Redesigning a nanobody against a secreted Xanthomonas protein

The surface this nanobody covers on its target, a secreted protein from Xanthomonas, is made largely of loops and neighbouring beta strands. Acidic side chains lie there among aromatic rings, leucines and small polar groups. All structures and outcomes here come from computation, not from experiment.

The target sequence, possibly one domain of the full protein: MKLAVSLATLLLSSGASAFGSVVPTQFVGHWAGSPDACDSDADDLVLRVGASHISYWQSEGPIRAVVSRGQNEFALIAELTGEGETWLATARFTLSADGQRLVDSTSVPGQETVRYRCPVAGDTRPN

The starting nanobody: DVQLQASGGGSVQAGGSLRLSCVASQNISRFPALGWYRQVPGSQRERVALIRDDKTEYAGSVEGRFTISRDNAKNSIYLQMNNLKPEDSAVYYCRALRNTPYWGQGTQVTVSS

Predicted structure:
């Protein structure tokens, strides 16, 4: 009975856990409230988007779900902790065509917040 | 969501005073950052006065003339503006920030020389 050999191989192919909570690479980065705020400790619009983690000025936490549409739109659910509380937060973002601006459309229509991509490590300013 | 309602704008002569108010639909003690911004047409909204973690901060152009305050029991944020100058003319917006920023609709301040 030599045909019972490799059936164990069929049990290894479940990789569904990777999608739905990982942010596409184009959205990952350090985002600031103005172009000149990237080095400021006073920027309360600071946003650091990781592959599975998001950090605002006074709150941060794991990203639990991600939905994207095309290359430019994504929404997320994150479990944020800040100021001694934990809550579920939603967010919706649109990326500009040049990848340099992130529009936060989570709140009231017509009052979107624009964030600007900060230089990555190794894309340094003088000194 | 929180809704913010700004009021108290108007027209005043240079050297005059105005007090802006902003009423929130939710408990403002939940917001680590509260503040006032202003915008002149064609320009970006600029910071005027903030309360962040119970500390006040002011733009240099208004320091010593403007005072931000809050009343948590009334869910309100205030901006007392003294010794107003024509360059203070703008639409003033209140903001509440926890993670997503929430803005009021704005109130017009016009200072004539």
């Amino acid at each position: 009975m030599k045909l019972a050999v490799s059936l164990a191989t069929l049990l290894l192919s479940s990789g569904a856990s990777a999608f739905g909570s990982v942010v596409p690479t184009q959205f990952v980065g350090h985002w600031a409230g103005s172009p000149d705020a990237c080095d400021s400790d006073a920027d309360d619009l600071v946003l650091r988007v990781g592959a599975s983690h998001i950090s605002y000025w006074q709150s941060e936490g794991p990203i639990r779900a991600v939905v994207s549409r095309g290359q430019n739109e994504f929404a997320l659910i994150a479990e944020l902790t800040g100021e001694g509380e934990t809550w579920l937060a939603t967010a919706r973002f649109t990326l500009s065509a040049d990848g340099q601006r992130l529009v936060d459309s989570t709140s009231v229509p017509g009052q979107e917040t624009v964030r600007y991509r900060c230089p990555v490590a190794g894309d340094t300013r003088p000194n | 969501d929180v809704q913010l309602q700004a009021s108290g704008g108007g027209s005043v002569q240079a050297g005059g005073s105005l007090r802006l108010s902003c009423v929130a639909s939710q408990n403002i003690s939940r917001f680590p950052a509260l503040g006032w911004y202003r915008q002149v047409p064609g320009s970006q909204r600029e910071r005027v006065a903030l309360i962040r973690d119970d500390k006040t901060e002011y733009a240099g152009s208004v320091e010593g003339r403007f005072t931000i305050s809050r009343d948590n029991a009334k869910n309100s944020i205030y901006l007392q503006m003294n010794n107003l100058k024509p360059e203070d003319s703008a639409v003033y917006y209140c903001r509440a920030l926890r993670n997503t920023p929430y803005w009021g609709q704005g109130t017009q301040v016009t200072v004539s020389s």

Residues are numbered sequentially along each chain, with no antibody numbering scheme. Every substitution is in the binder, and each trial is made on and compared with the current lead, initially the starting nanobody.

Q: What would you expect if Leu97Phe+Arg98Pro were applied to the binder?

A: Expect much weaker binding. In the current lead, CDR3's Leu97 rests against the target's Asp44, while Arg98 forms a salt bridge with the target's Glu85 and lies against its Trp87. The variant yields no reliable model of the complex. Proline removes the charge and constrains the backbone, and phenylalanine adds bulk, so either could be responsible.

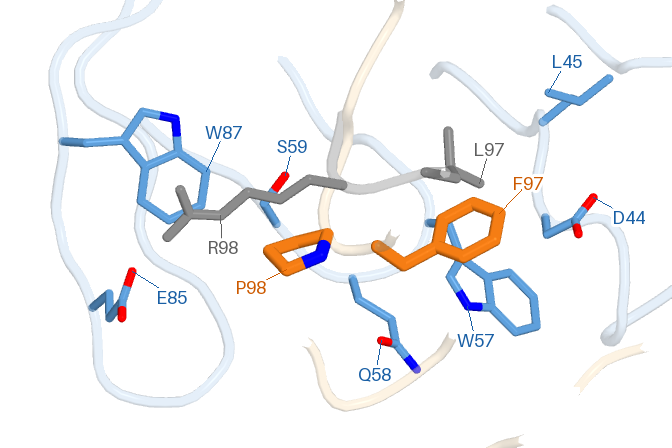
Arg98Pro and Leu97Phe near the target's Asp44, Glu85 and Trp87, with old side chains gray, new ones orange and target residues blue. These views use one predicted model apiece and draw its polar contacts as dashes; only those that persist from model to model count as bonds in the text.

Q: How is predicted binding affected by Arg95Lys+Thr100Gln?

A: Very negatively. Arg95 in CDR3 forms a salt bridge with the target's Asp44, and Thr100 only grazes the target's Asp104, Thr106 and Ser107. With both changed, the binder cannot be placed with confidence. Lysine keeps the charge but lacks arginine's flat, forked tip, which suits a carboxylate, though the longer glutamine may also be at fault.

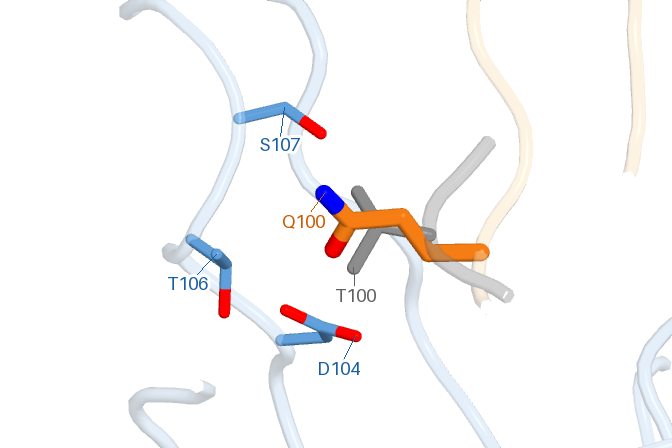
Thr100Gln beside the target's Asp104, Thr106 and Ser107.

Q: Does Ala33Thr+Asn99His render the binder less effective at binding the target?

A: Yes, it is predicted to be less effective. Ala33 in CDR1 sits against the target's Trp57, which threonine hardly reaches. In CDR3, His99 keeps asparagine's contacts with the target's Tyr56 and Leu80, adding one with Ala89 and a hydrogen bond to the Thr90 backbone. The looser fit at Trp57 may outweigh these gains, but the pair cannot be separated.

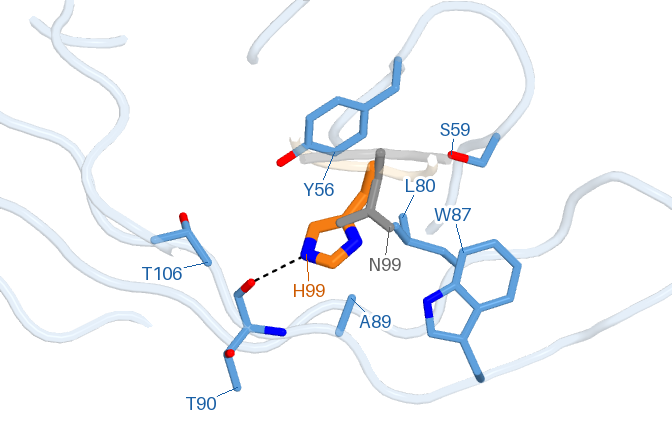
Asn99His among the target's Tyr56, Leu80, Ala89 and Thr90.

Q: What is the expected affinity change for the Arg98Ile variant?

A: A large decrease, with no dependable bound structure. This time the substitution stands alone. Arginine can reach the target's Glu85 with its charge while lying along Trp87. Isoleucine is short, branched and neutral, which suggests that hydrophobicity alone cannot do this job.

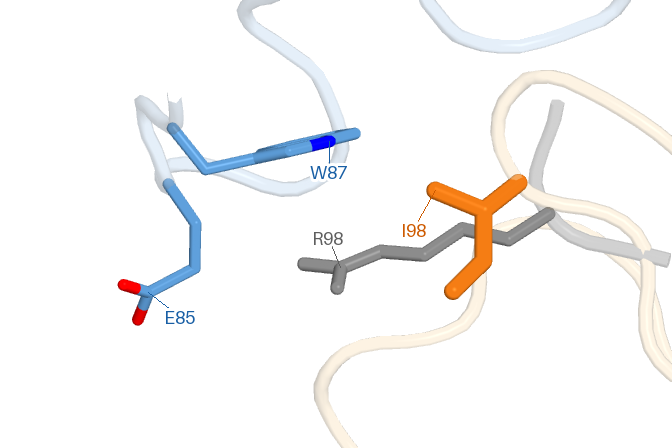
Arg98Ile next to the target's Glu85 and Trp87.

Q: What would you expect from Pro32Met+Pro101Leu?

A: Expect far weaker binding. Pro32 in CDR1 nestles against the target's Trp57, Gln58 and Glu83, and Pro101 in CDR3 meets its Leu45 and Thr113. No convincing complex emerges after the swap. Losing both prolines could loosen the loops, or the longer side chains may not fit.

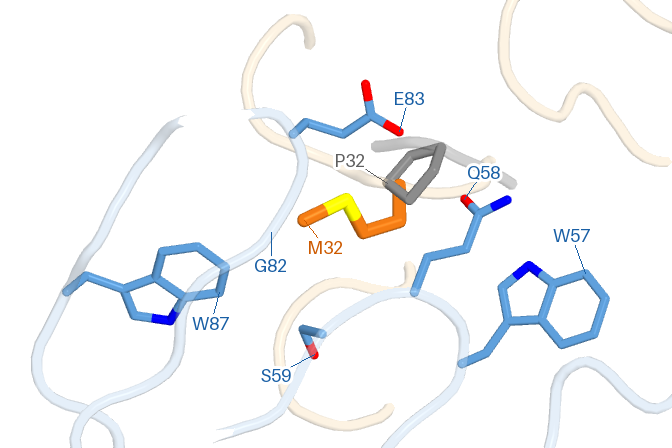
Pro32Met near the target's Trp57, Gln58 and Glu83.

Q: How is modelled binding affected by Pro101Ile?

A: Negatively. Isoleucine keeps proline's contacts with the target's Leu45 and Thr113, and its backbone hydrogen bonds to Ser107. Elsewhere the binder's Arg30 gains a salt bridge with the target's Glu85, while the binder's Tyr102 comes away from Ser107. These mixed changes do not clearly explain the decline, and the starting design remains the current lead.

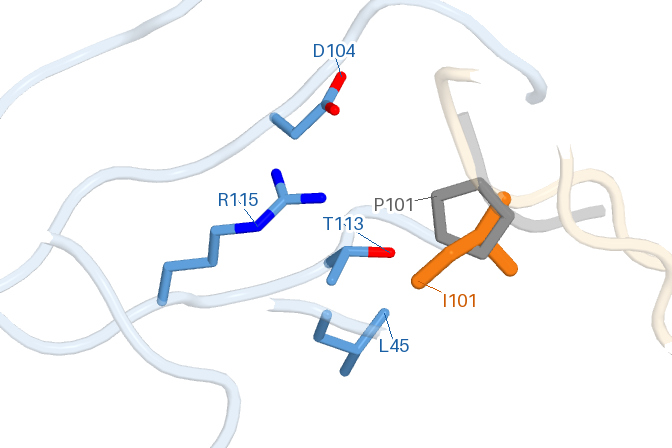
Pro101Ile beside the target's Leu45 and Thr113.

Q: Does Leu97Gly+Tyr102Phe make the binder less effective?

A: No, it is predicted to be much more effective. Gly97 gives up leucine's contact with the target's Asp44, and Phe102 lies against the target's Ser107 as tyrosine did. The gains are in the binder's framework: Tyr37 now hydrogen bonds to the target's Asp44 and touches Leu45, and Arg47 hydrogen bonds to the backbone of the target's Ala42. Meanwhile the binder's Ala33 loses its contact with Trp57, and its Arg52 loses a salt bridge with Asp44.

Removing the leucine may let the framework settle closer, although this trial cannot divide the credit. Both substitutions are carried forward in the new current lead.

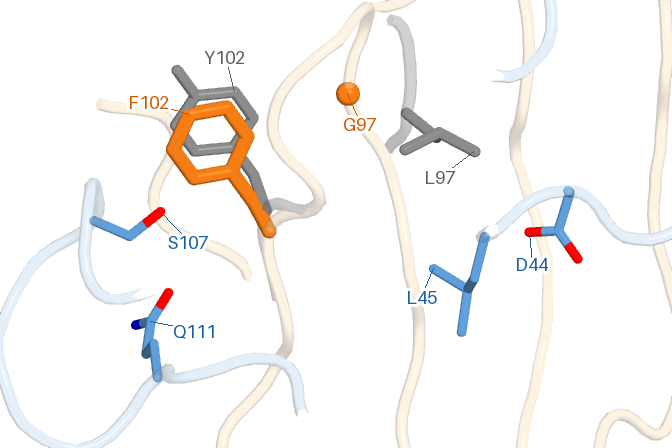
Tyr102Phe and Leu97Gly with the target's Asp44, Leu45 and Ser107.

Q: What is the expected affinity change for Leu34Val+Asp53Ser?

A: A decrease. Position 34 in CDR1 has no lasting contact with the target as leucine or valine. Asp53 in CDR2 sits near the target's like-charged Glu83, which serine only brushes. Removing that repulsion might seem helpful, so the contacts leave the result unexplained. Valine could be disturbing the nanobody's own packing.

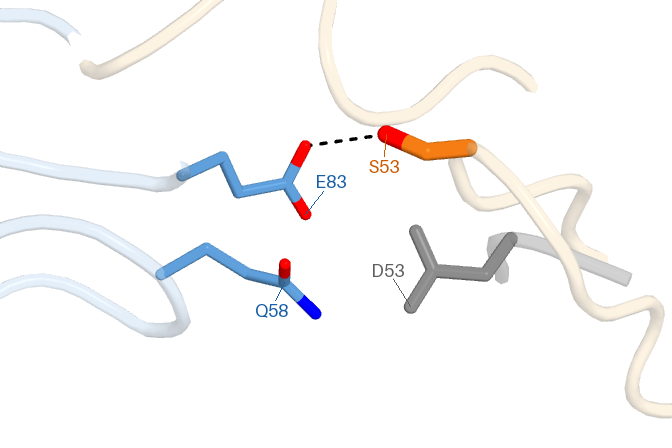
Asp53Ser near the target's Gln58 and Glu83.

Q: What would you expect if Phe102Val were applied?

A: Expect roughly unchanged binding. The phenylalanine ring rests on the target's Ser107, whereas valine only skims Ser107 and Gln111. The binder's neighbouring Trp103 gains a backbone hydrogen bond to Gln111, perhaps compensating. A ring seems optional here, but the current lead keeps Phe102.

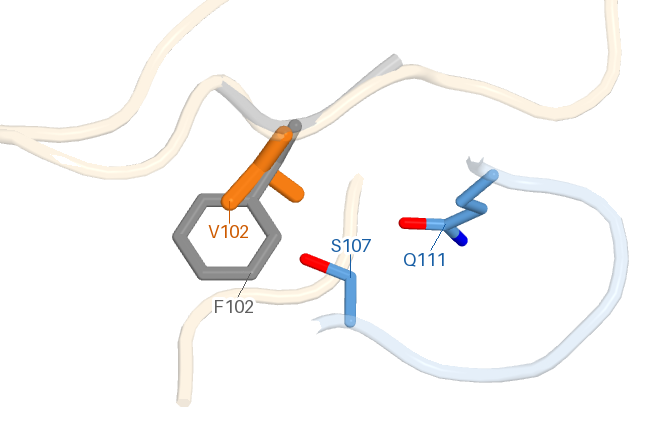
Phe102Val beside the target's Ser107 and Gln111.

Q: How is predicted binding affected by Pro101Ile, now alongside Gly97 and Phe102?

A: Positively. Isoleucine stays against the target's Leu45 but loses proline's contact with Thr113, and the binder's Thr100 eases off the target's Thr106. Those losses do not explain a gain. Since the same substitution hurt the starting design, its value apparently depends on its neighbours, perhaps through how CDR3 presents it to Leu45. Ile101 joins the current lead.

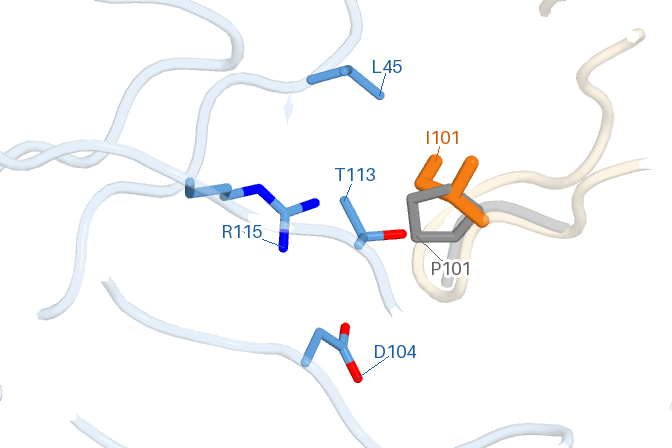
Pro101Ile with the target's Leu45 and Thr113.

Q: Does Leu50Asn+Arg98Ser render the binder less effective?

A: Yes, far less effective in the prediction. Leu50 in CDR2 fits against the target's Asp44 and Trp57, and asparagine trades that for a hydrogen bond to Asp44. Ser98 abandons the target's Glu85 and Trp87, making only glancing contact with Tyr56, Ser59 and Arg115. The binder also loses the hydrogen bonds from its Arg47 to Ala42 and its Asn99 to Trp87, along with Ile101's hold on Leu45. The result fits a need for arginine at 98, though Asn50 may contribute.

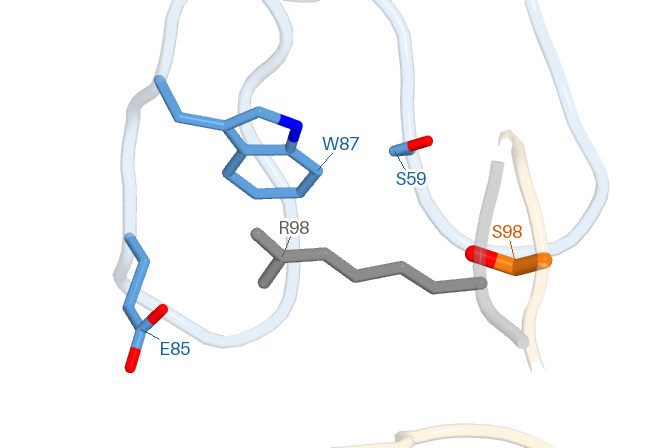
Arg98Ser near the target's Ser59, Glu85 and Trp87.

Q: What is the expected affinity change for Pro32Trp+Leu50Phe?

A: A large decrease. Pro32 sits against the target's Gln58 and Leu50 against its Asp44 and Trp57, yet the bigger rings hardly touch those partners. The binder's Phe31 picks up the target's Glu83, but its framework Gln44 leaves the target's Pro35 and Tyr116. The added bulk may be shifting the whole nanobody.

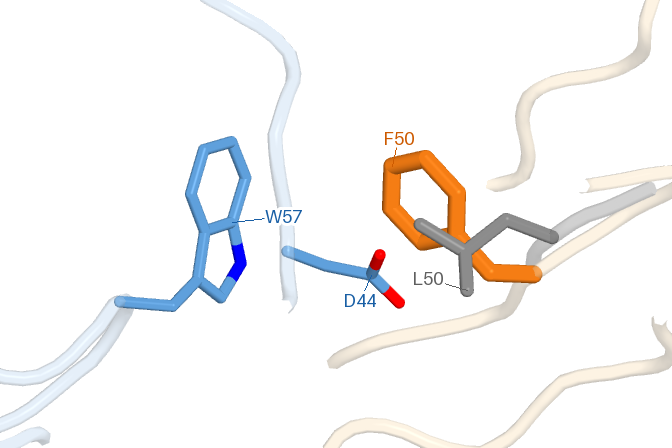
Leu50Phe beside the target's Asp44 and Trp57.

Q: What would you expect from Ala33Asn+Leu50Phe?

A: Expect much weaker binding. Ala33, which touches the target's Trp57 in the current lead, becomes an asparagine that hydrogen bonds to Gln58 instead. Phe50 keeps leucine's contacts with the target's Asp44 and Trp57. The binder's Arg47 gains packing on Asp44, while its Tyr37 slips off Leu45. Crowding around Trp57 is plausible, but neither substitution is tested alone.

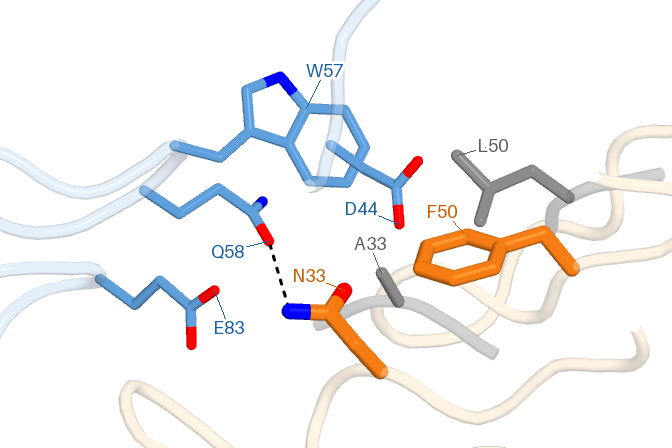
Leu50Phe and Ala33Asn around the target's Asp44, Trp57 and Gln58.

Q: How is computed binding affected by Gly97Leu?

A: Very negatively. Where glycine makes no steady contact, leucine presses against the target's Asp44 and Trp57. The binder's Arg30 also gains a salt bridge with Glu85, and its Ile101 reaches Thr113. But the framework loses ground, as Tyr37 leaves the target's Leu45 and Gln44 leaves its Pro35 and Tyr116. This lone reversal supports glycine as a main source of the earlier large gain, probably because leucine acts as a wedge between the proteins.

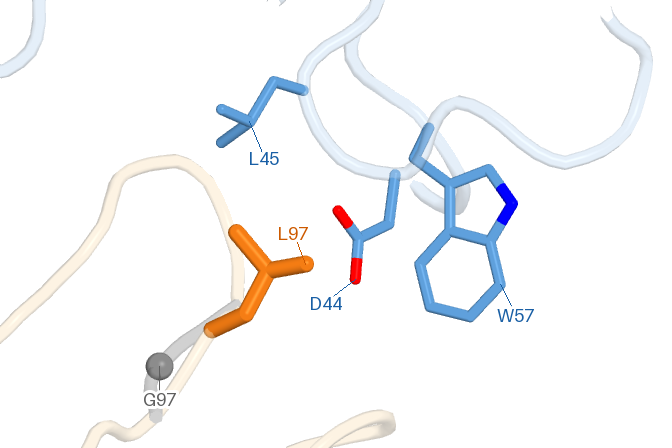
Gly97Leu with the target's Asp44, Leu45 and Trp57.

Q: Does Ala33Asn+Thr100Arg make the binder less effective?

A: Yes, the prediction is much poorer, with no trustworthy placement on the target. Before the change, Ala33 meets the target's Trp57 and Thr100 lightly brushes its Thr90, Thr106 and Ser107. Both replacements are larger, and either might lack room.

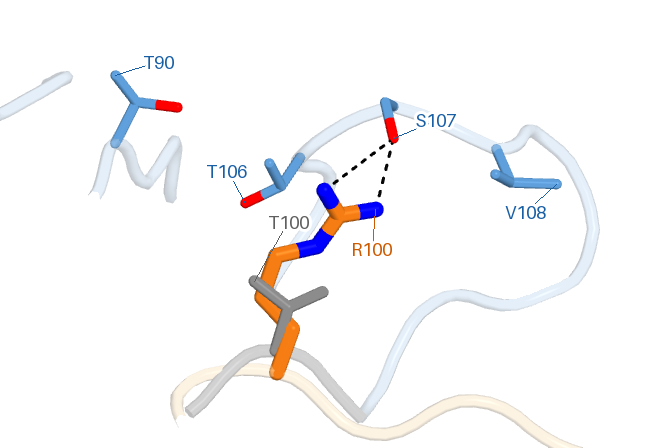
Thr100Arg near the target's Thr90, Thr106 and Ser107.

Q: What is the expected affinity change for Glu57Arg?

A: None to speak of. This CDR2 position only grazes the target's Ala42 with either charge, so it probably lies too far toward the edge to matter much. The binder's Arg52 gains a salt bridge with the target's Glu83, and its Thr100 settles against Thr106, without evident benefit. The current lead stays.

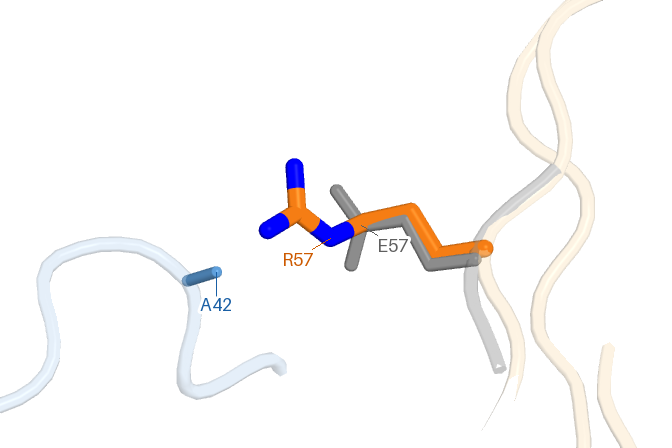
Glu57Arg beside the target's Ala42.

The best design overall carries Leu97Gly+Pro101Ile+Tyr102Phe. It is predicted to bind far better than the start, with a confidently modelled interface.

The final sequence: DVQLQASGGGSVQAGGSLRLSCVASQNISRFPALGWYRQVPGSQRERVALIRDDKTEYAGSVEGRFTISRDNAKNSIYLQMNNLKPEDSAVYYCRAGRNTIFWGQGTQVTVSS

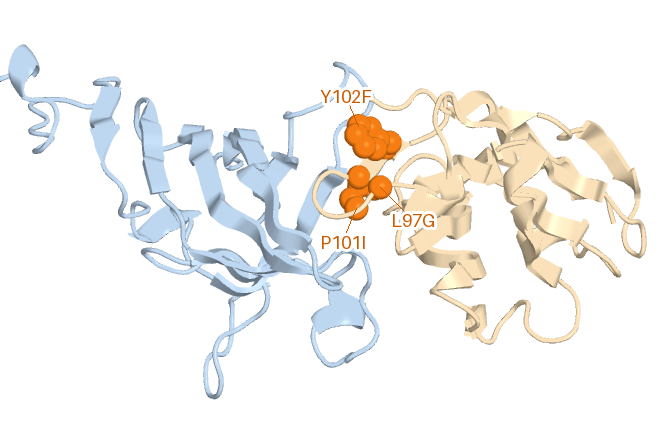
The whole final complex, with the target pale blue, the binder pale orange and the side chains that differ from the start as orange spheres.

The predictions favor a binder that meets this target's acidic residues with arginines and covers the hydrophobic groups beside them. The binder's Arg98 pairs with the target's Glu85 and lies on Trp87, and every variant replacing it fares far worse. The binder's Arg95, Arg47 and Tyr37 surround the target's Asp44, while Asn99 meets the target's Tyr56, Leu80 and Trp87.

They also favor glycine over leucine at binder position 97, apparently making room for the framework. With Gly97 and Phe102 present, isoleucine suits position 101, joining Tyr37 and Trp103 against the target's Leu45. Positions 102 and 57 tolerate the alternatives tried in the later leads.

What to avoid is the loss of Arg98, bulk at 97 and, more tentatively, larger side chains at binder positions 32, 33, 50 and 100, which were changed only in pairs. Around the target's Trp57 and Gln58, the predictions favor keeping the compact Pro32, Ala33 and Leu50, and an extra hydrogen bond is no assurance of a better fit.